Mutating a minibinder against a HicB-like antitoxin

The target is a HicB-like antitoxin domain-containing protein from the Patescibacteria group: MKRNVSLPVFIIKEQNYFVAYTPALDFAATGDSVESAKKSFSEAVNIFLDEIEEKGTLEEVLQEFGWQKINNTLKPPEVVSQTKETIKIPSFV

The starting binder has 78 residues: MVRFVIDNEDYIAVAGRSRSGRYRYVLLEYPDGRVRLAVFAADDADPDFESLVDIALRFAPFRDVDIGLSIVERLAER

In silico complex, binder last:
Amino acid sequence: MKRNVSLPVFIIKEQNYFVAYTPALDFAATGDSVESAKKSFSEAVNIFLDEIEEKGTLEEVLQEFGWQKINNTLKPPEVVSQTKETIKIPSFV
Amino acid sequence: MVRFVIDNEDYIAVAGRSRSGRYRYVLLEYPDGRVRLAVFAADDADPDFESLVDIALRFAPFRDVDIGLSIVERLAER
């Protein structure tokens, strides 16, 4: 039985490509545009989840990432806040 | 579709592109059994093997080579 789950996904621009990353699984995929990075992410992450389910390790693997079983449903960690923080780095930059 | 293997002292790499040509991939398997994966979807770009290895090194490794291989094998059919 398939379940729909929403994951937080960050799109990060690197020098030559885009990264789609989720902290919920520590999983990333890339592409040459925002849309292609999202496409490869969706394809790869769904394969990953299908394989750990088929292997019988779905609950174990997700709980290692901080997912919790609530009412017989696995729930991802909730992103409760996102902020930008100012930090100082070495001035050579 | 072209799939190839590179074996060296640091890792074994399985790399290639998917059947549609849209996806590129590299899976690096280390002696301790950990694997690193890069998946890249392209409309125009054609990253070479070295670029895909650099991408794979950016991300956290999987602990299970069988899962990494399954991802590559199923992605290759896309």
């Amino acid at each position: 039985m398939k379940r729909n789950v929403s994951l937080p996904v960050f799109i990060i621009k690197e020098q030559n490509y885009f990264v789609a990353y989720t902290p919920a699984l520590d999983f990333a995929a890339t592409g040459d545009s925002v849309e292609s990075a999202k496409k490869s992410f969706s394809e790869a992450v769904n394969i990953f989840l299908d394989e750990i389910e088929e292997k019988g390790t779905l609950e174990e693997v997700l709980q290692e990432f901080g997912w919790q079983k609530i009412n017989n449903t696995l729930k991802p960690p909730e992103v409760v806040s996102q902020t930008k923080e100012t930090i100082k780095i070495p001035s050579f930059v | 579709m072209v799939r190839f293997v590179i074996d060296n002292e640091d890792y074994i790499a399985v790399a290639g592109r998917s059947r549609s040509g849209r996806y590129r991939y590299v899976l690096l398997e280390y002696p301790d059994g950990r694997v690193r994966l890069a998946v890249f979807a392209a409309d125009d770009a054609d990253p070479d093997f070295e670029s895909l290895v650099d991408i794979a090194l950016r991300f956290a490794p999987f602990r299970d080579v069988d899962i990494g291989l399954s991802i590559v094998e199923r992605l290759a059919e896309r």

The site on the target spans strands carrying Tyr17, Val19 and Thr30, loops carrying Glu14 and Asp32, and a helical face where hydrophobic Ile47 and Phe48 lie among charged residues. All structures and effects here are computed, with no experimental confirmation. Mutations always refer to the binder, and each design is compared with the parent, the best design so far.

1. Is predicted binding gained or reduced with p.Tyr23Phe, p.Ala45Gln and p.Ile71Leu? Result: Greatly reduced. In the parent, strand residue Tyr23 lies against target Lys39, Ser40 and Glu43, loop residue Ala45 touches target Asp32, and helical Ile71 meets target Ile47 and Phe48. The mutations remove a hydroxyl, enlarge a small residue and shift a branch point. No reliable complex emerges, so the cause is unresolved.

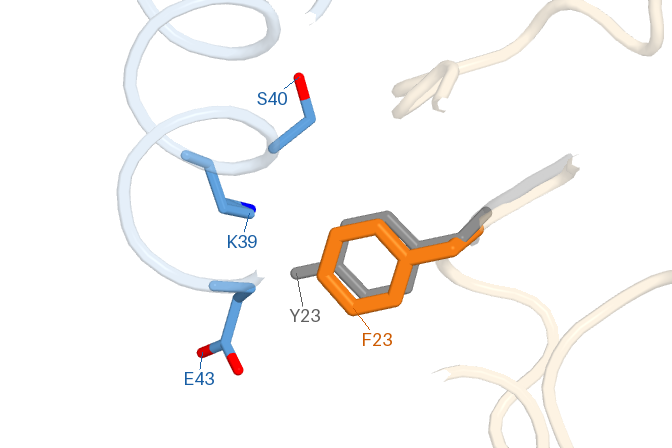
The p.Tyr23Phe site beside target Lys39, Ser40 and Glu43, with the old side chain gray, the new one orange and target residues blue. Each close-up shows one of several predicted models, with close polar atoms joined by dashes; the text counts only contacts that most of the models share.

2. Up, down or flat: how do p.Phe40Leu and p.Ile67Val affect modelled binding? Result: Sharply down. Phe40, on the strand that pairs with the target, covers target Tyr17 and Thr30 through Asp32. Helical Ile67 rests on target Phe48, Ile52 and Lys55. Both replacements are smaller and might loosen the packing, but the pose is too uncertain to tell.

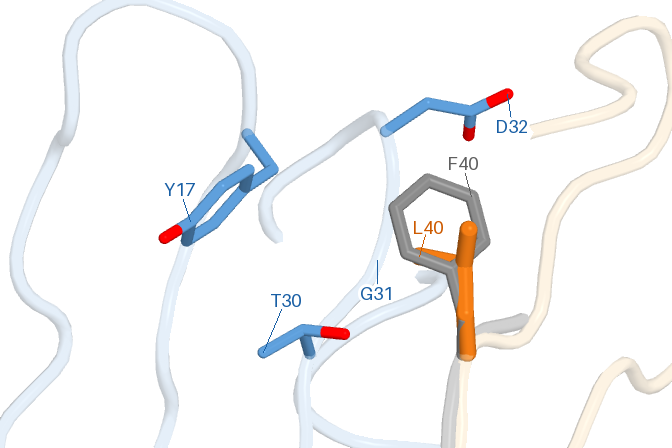
The p.Phe40Leu site with target Tyr17, Thr30, Gly31 and Asp32.

3. Would swapping the parent for the p.Ile55Thr, p.Arg58Asp and p.Phe59Gln design improve predicted binding? Result: No, a major setback. On the parent's first helix, Ile55 touches target Tyr17, Arg58 forms a salt bridge with target Glu14, and Phe59 covers target Val19, Ala28 and Thr30. The design has no dependable pose; lost hydrophobic surface and an acid facing Glu14 are both plausible causes.

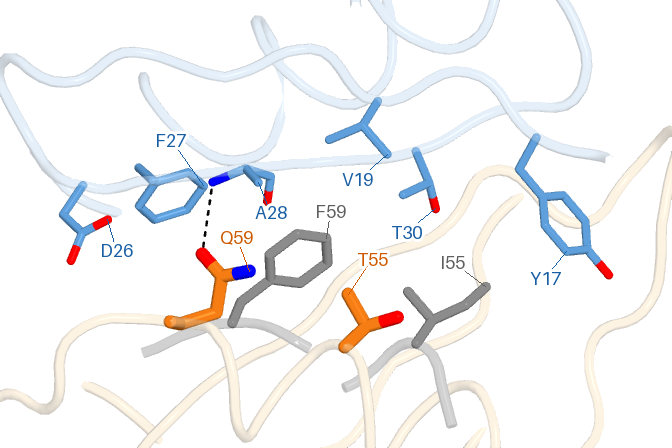
The p.Phe59Gln and p.Ile55Thr sites near target Tyr17, Val19, Ala28 and Thr30.

4. With p.Asp43Glu and p.Ser70Ala, is the binder expected to hold the target as well as before? Result: Yes, and even better. The longer loop residue Glu43 keeps a backbone hydrogen bond to target Asp32, despite their like charges, and now hydrogen bonds to target Ser33 and touches Ser36. Helical Ala70 gives up serine's hydrogen bond to target Glu51 but still rests against it. The added reach may help, though neither mutation is tested alone. This design becomes the parent.

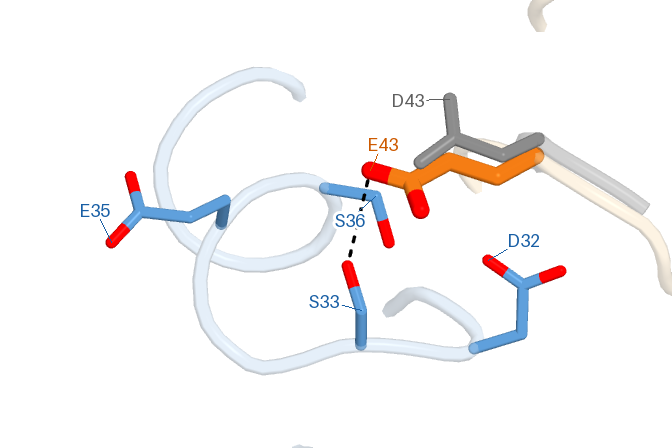
The p.Asp43Glu site with target Asp32, Ser33, Glu35 and Ser36.

5. Do p.Phe40Ile, p.Ile71Leu and p.Leu75Ala bring a gain or a reduction in computed binding? Result: A large reduction. Isoleucine replaces the flat ring lying over target Thr30 and Gly31, leucine reshapes the contact with target Phe27, Ile47 and Phe48, and alanine shortens a helical residue that only grazes target Glu43 and Ile47. With no trustworthy pose, these effects cannot be separated.

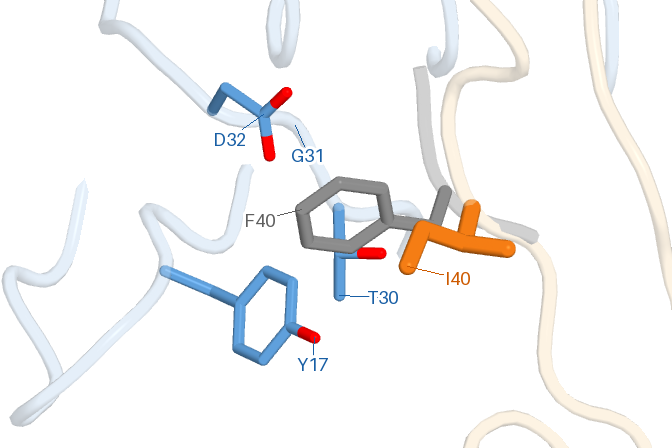
The p.Phe40Ile site with target Tyr17, Thr30, Gly31 and Asp32.

6. Does predicted binding go up, down or stay flat with p.Ala42Ser, p.Glu43Asp and p.Ala45Val? Result: Far down. All three sit in the loop beside target Asp32. Returning to aspartate may withdraw the reach to target Ser33 and Ser36, while larger side chains at 42 and 45 may crowd the loop. The complex is too uncertain to confirm either idea.

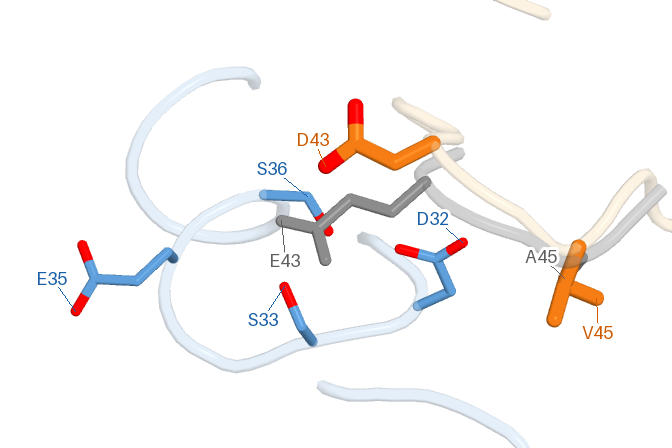
The p.Glu43Asp and p.Ala45Val sites near target Asp32, Ser33 and Ser36.

7. Would adopting p.Phe40His, p.Phe59Trp and p.Arg63Met improve modelled binding? Result: Yes, an improvement. His40 still lies on target Thr30 and Gly31 and adds hydrogen bonds to Thr30 and Asp32. Trp59 leaves target Thr30, keeps Val19 and Ala28, and extends to Ile12 and Glu14, hydrogen bonding to the latter. Met63 brushes target Phe27, where the strand's arginine had no stable contact. Rings that both pack and hydrogen bond seem suited to this partly polar surface, although the credit is shared. All three mutations enter the parent.

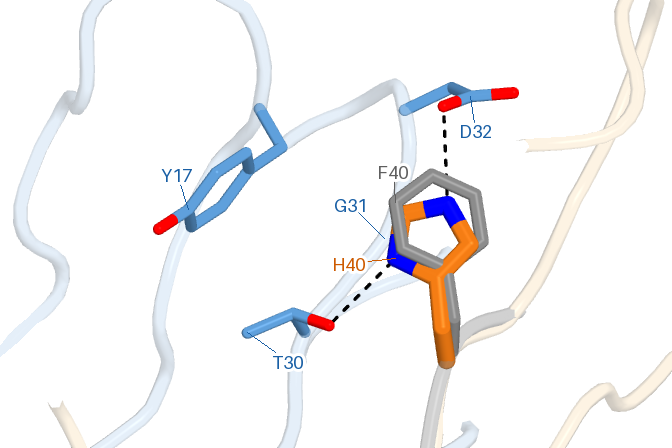
The p.Phe40His site with target Tyr17, Thr30, Gly31 and Asp32.

8. Is the predicted hold as good as before with p.His40Val, p.Ala41Ser and p.Arg78Lys? Result: No, it is much weaker. Val40 touches only target Thr30, without histidine's hydrogen bonds. Ser41 preserves the strand pairing and adds contact with target Ser40. Terminal Lys78 keeps the salt bridge to target Glu43 but leaves Ile47. The binder's own Glu43 also loses its bonds to target Ser33 and Ser36, so a weakened polar network may be responsible.

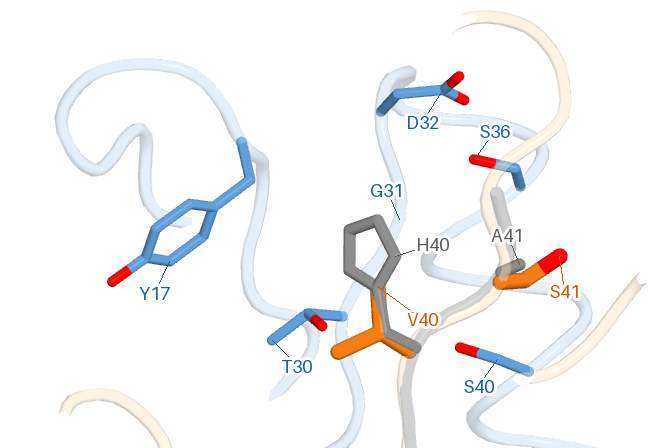
The p.Ala41Ser and p.His40Val sites near target Thr30, Asp32, Ser36 and Ser40.

9. Is computed binding gained or reduced with p.Ala45Ser, p.Ile55Gln and p.Ile71Val? Result: Gained. Ser45 turns a glancing contact with target Asp32 into a hydrogen bond. Gln55 stays against target Tyr17 and hydrogen bonds to Thr30, which isoleucine merely touched. The smaller Val71 retains target Ile47 and Phe48, while binder Pro61 shifts from target Asp26 to Phe27 and binder Met63 settles on target Phe48. New bonds and resettled packing may both contribute. The three mutations are carried forward.

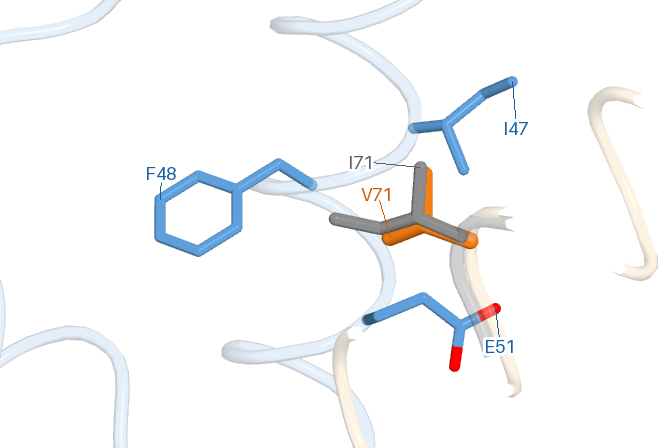
The p.Ile71Val site with target Ile47, Phe48 and Glu51.

10. Up, down or flat: where do p.Arg22Glu, p.Ala42Pro and p.Val53Ile send predicted binding? Result: Steeply down. Loop residue Arg22 sits against target Lys39, so reversing its charge looks attractive, yet no credible pose results. Ala42 scarcely meets target Asp32, and helical Val53 has no lasting target contact. The contacts do not explain the drop; proline may distort the loop leaving the paired strand.

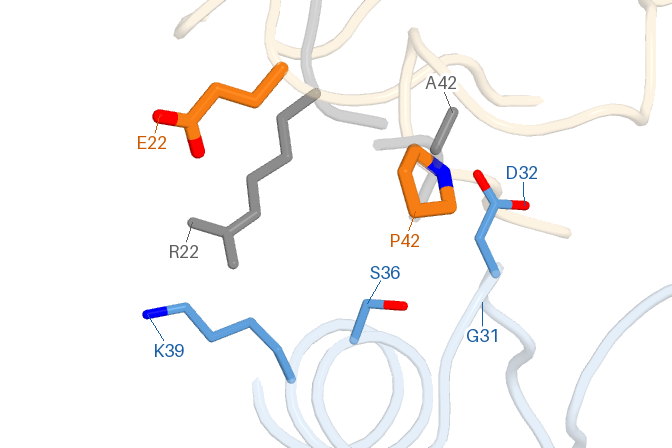
The p.Ala42Pro and p.Arg22Glu sites, overlaid on the parent's pose, near target Asp32, Ser36 and Lys39.

11. Would trading the parent for the p.Ala42Pro and p.Leu75Ile design improve expected binding? Result: No, a severe setback, with no reliable placement on the target. Proline again restricts the loop backbone and removes an amide hydrogen. Leu75 rests on target Ile47, and isoleucine, branching nearer the backbone, may suit that helical position less well. Either could be the cause.

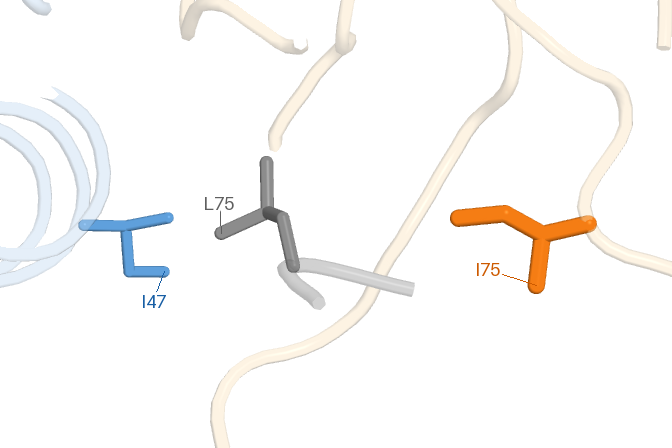
The p.Leu75Ile site, overlaid on the parent's pose, beside target Ile47.

12. Does the binder hold on as well in the prediction with p.His40Asn and p.Glu43Ser? Result: Yes, about as well. Asn40 keeps only the hydrogen bond to target Thr30. Ser43 bonds to target Asp32, as binder Ser45 stops doing so, but no longer reaches target Ser33 or Ser36. Removing an acid beside Asp32, plus a new bond from binder Tyr23 to target Glu43, may offset the losses. The parent stays.

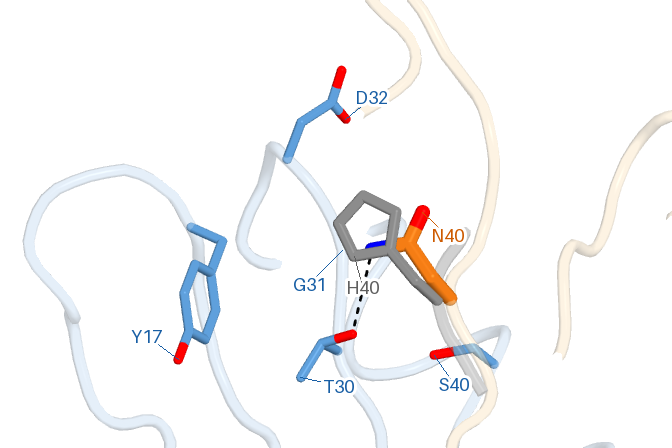
The p.His40Asn site with target Tyr17, Thr30, Gly31 and Asp32.

13. Is modelled binding gained or reduced with p.Asp7Arg, p.Arg22Glu and p.Ala42Pro? Result: Heavily reduced. Asp7, on the first strand, makes no consistent target contact, and the charge reversal beside target Lys39 again comes with an uncertain pose. Proline at 42 is common to designs 10, 11 and 13, making it the leading suspect, though it never appears alone.

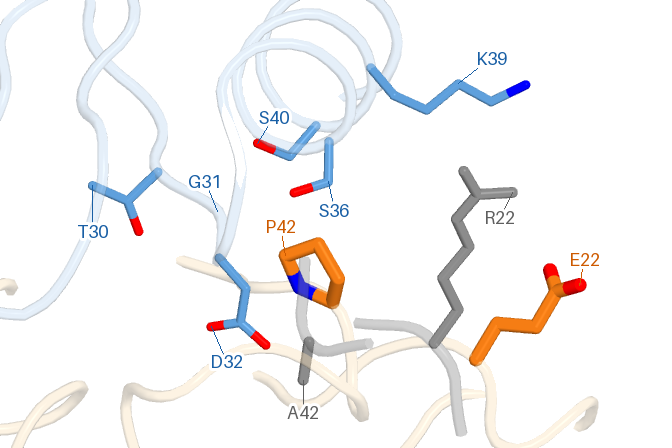
The p.Ala42Pro and p.Arg22Glu sites, overlaid on the parent's pose, near target Thr30, Asp32 and Lys39.

14. Do p.His40Pro and p.Gln55Lys move predicted binding up, down or not at all? Result: Far down, leaving no convincing complex. Both parent residues hydrogen bond to target Thr30. Proline cannot reproduce histidine's bonds and may disrupt the paired strand, while lysine puts a charge where a neutral amide met target Tyr17 and Thr30.

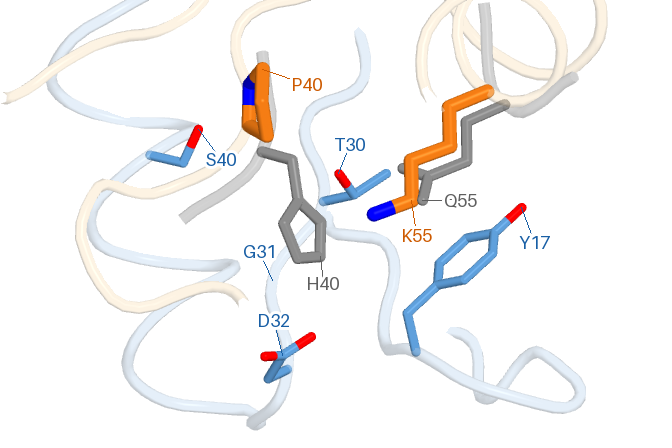
The p.His40Pro and p.Gln55Lys sites near target Tyr17, Thr30 and Asp32.

15. Would switching to p.Ala41Lys, p.Asp64Asn and p.Ile67Lys improve computed binding? Result: No, a large setback, and the pose is unreliable. Ala41 pairs backbones with target Thr30 and Asp32 and lies against Ser36, where lysine may not fit. Asn64 removes the charge that bridged to target Lys55. Lys67 brings a positive charge toward that same lysine and toward hydrophobic target Phe48 and Ile52. Any of these could hurt.

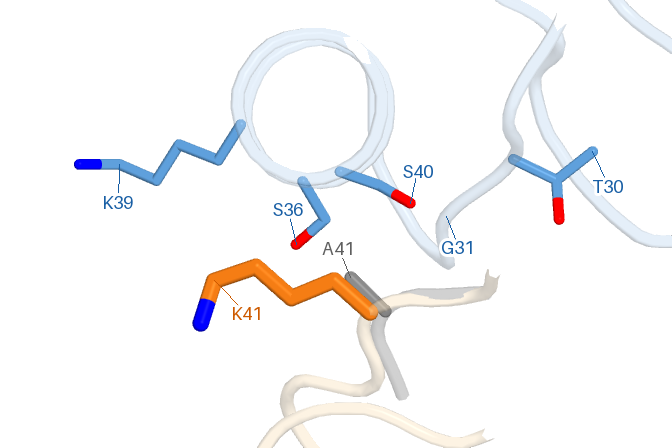
The p.Ala41Lys site with target Thr30, Gly31, Ser36, Lys39 and Ser40.

16. With p.Val71Met and p.Arg78Tyr, is the expected hold as good as the parent's? Result: Yes, roughly the same. Flexible Met71 keeps target Ile47 and Phe48 and reaches Ala44. Tyr78 lies against target Glu43 and Ile47 without arginine's salt bridge, and binder Tyr23 gains a hydrogen bond to that glutamate. Gains and losses appear to balance, and the parent is retained.

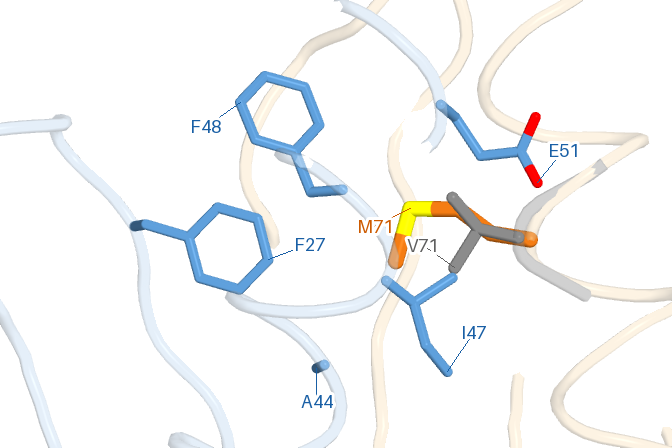
The p.Val71Met site with target Ala44, Ile47 and Phe48.

17. Is predicted binding gained or reduced with p.His40Phe, p.Trp59His and p.Arg78Glu? Result: Reduced. Phe40 packs against target Thr30 through Asp32 without histidine's hydrogen bonds. The smaller His59 loses target Ile12 and bonds to Tyr17 instead of Glu14, and binder Arg58 loses its salt bridge to Glu14. Glu78 replaces attraction to target Glu43 with like charge. Each change plausibly contributes.

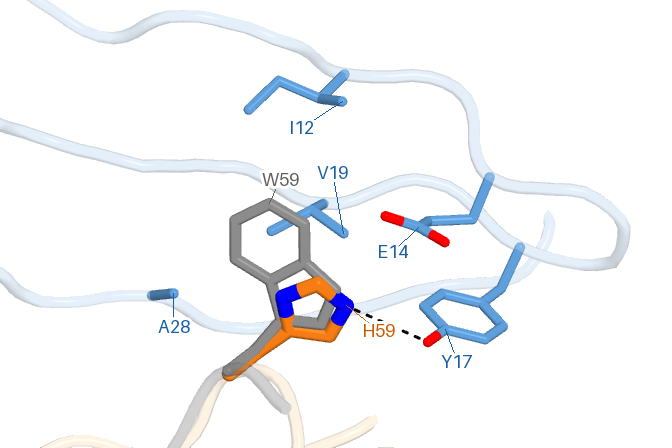
The p.Trp59His site with target Ile12, Glu14, Tyr17, Val19 and Ala28.

Design 9 is the best overall, with a confidently modelled interface and far better predicted binding than the start. It carries p.Phe40His, p.Asp43Glu, p.Ala45Ser, p.Ile55Gln, p.Phe59Trp, p.Arg63Met, p.Ser70Ala and p.Ile71Val: MVRFVIDNEDYIAVAGRSRSGRYRYVLLEYPDGRVRLAVHAAEDSDPDFESLVDQALRWAPFMDVDIGLAVVERLAER

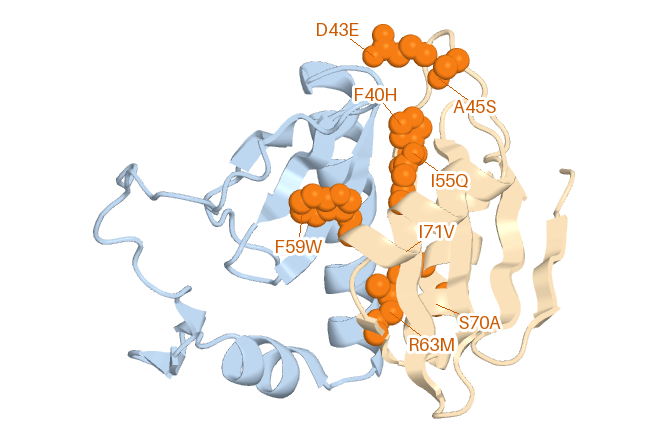
The final complex, with the target pale blue, the binder pale orange and side chains that differ from the start as orange spheres.

What does this target want? The predictions favor a binder strand that pairs through Val39 and Ala41 with the target backbone at Thr30 and Asp32, surrounded by hydrogen-bonding side chains: His40, Glu43, Ser45 and Gln55. Asn40 and Ser43 are tolerated together. A large ring, binder Trp59, suits the patch around target Ile12, Glu14 and Val19, with binder Arg58 bridging to Glu14.

On the target helix, they favor hydrophobic binder residues at 63, 67, 71 and 75 against Ile47, Phe48 and Ile52. Complementary charges line the rim: binder Asp64 and Asp66 face target Lys55, binder Arg74 faces target Asp50 and Glu51, and binder Arg78 faces target Glu43, though tyrosine serves at 78 alongside Met71.

They disfavor designs with proline at binder position 40 or 42, aliphatic side chains at 40, leucine at 71, lysine at 41 or 67, or acids at 58 or 78. Because every design combines mutations, these preferences remain inferences.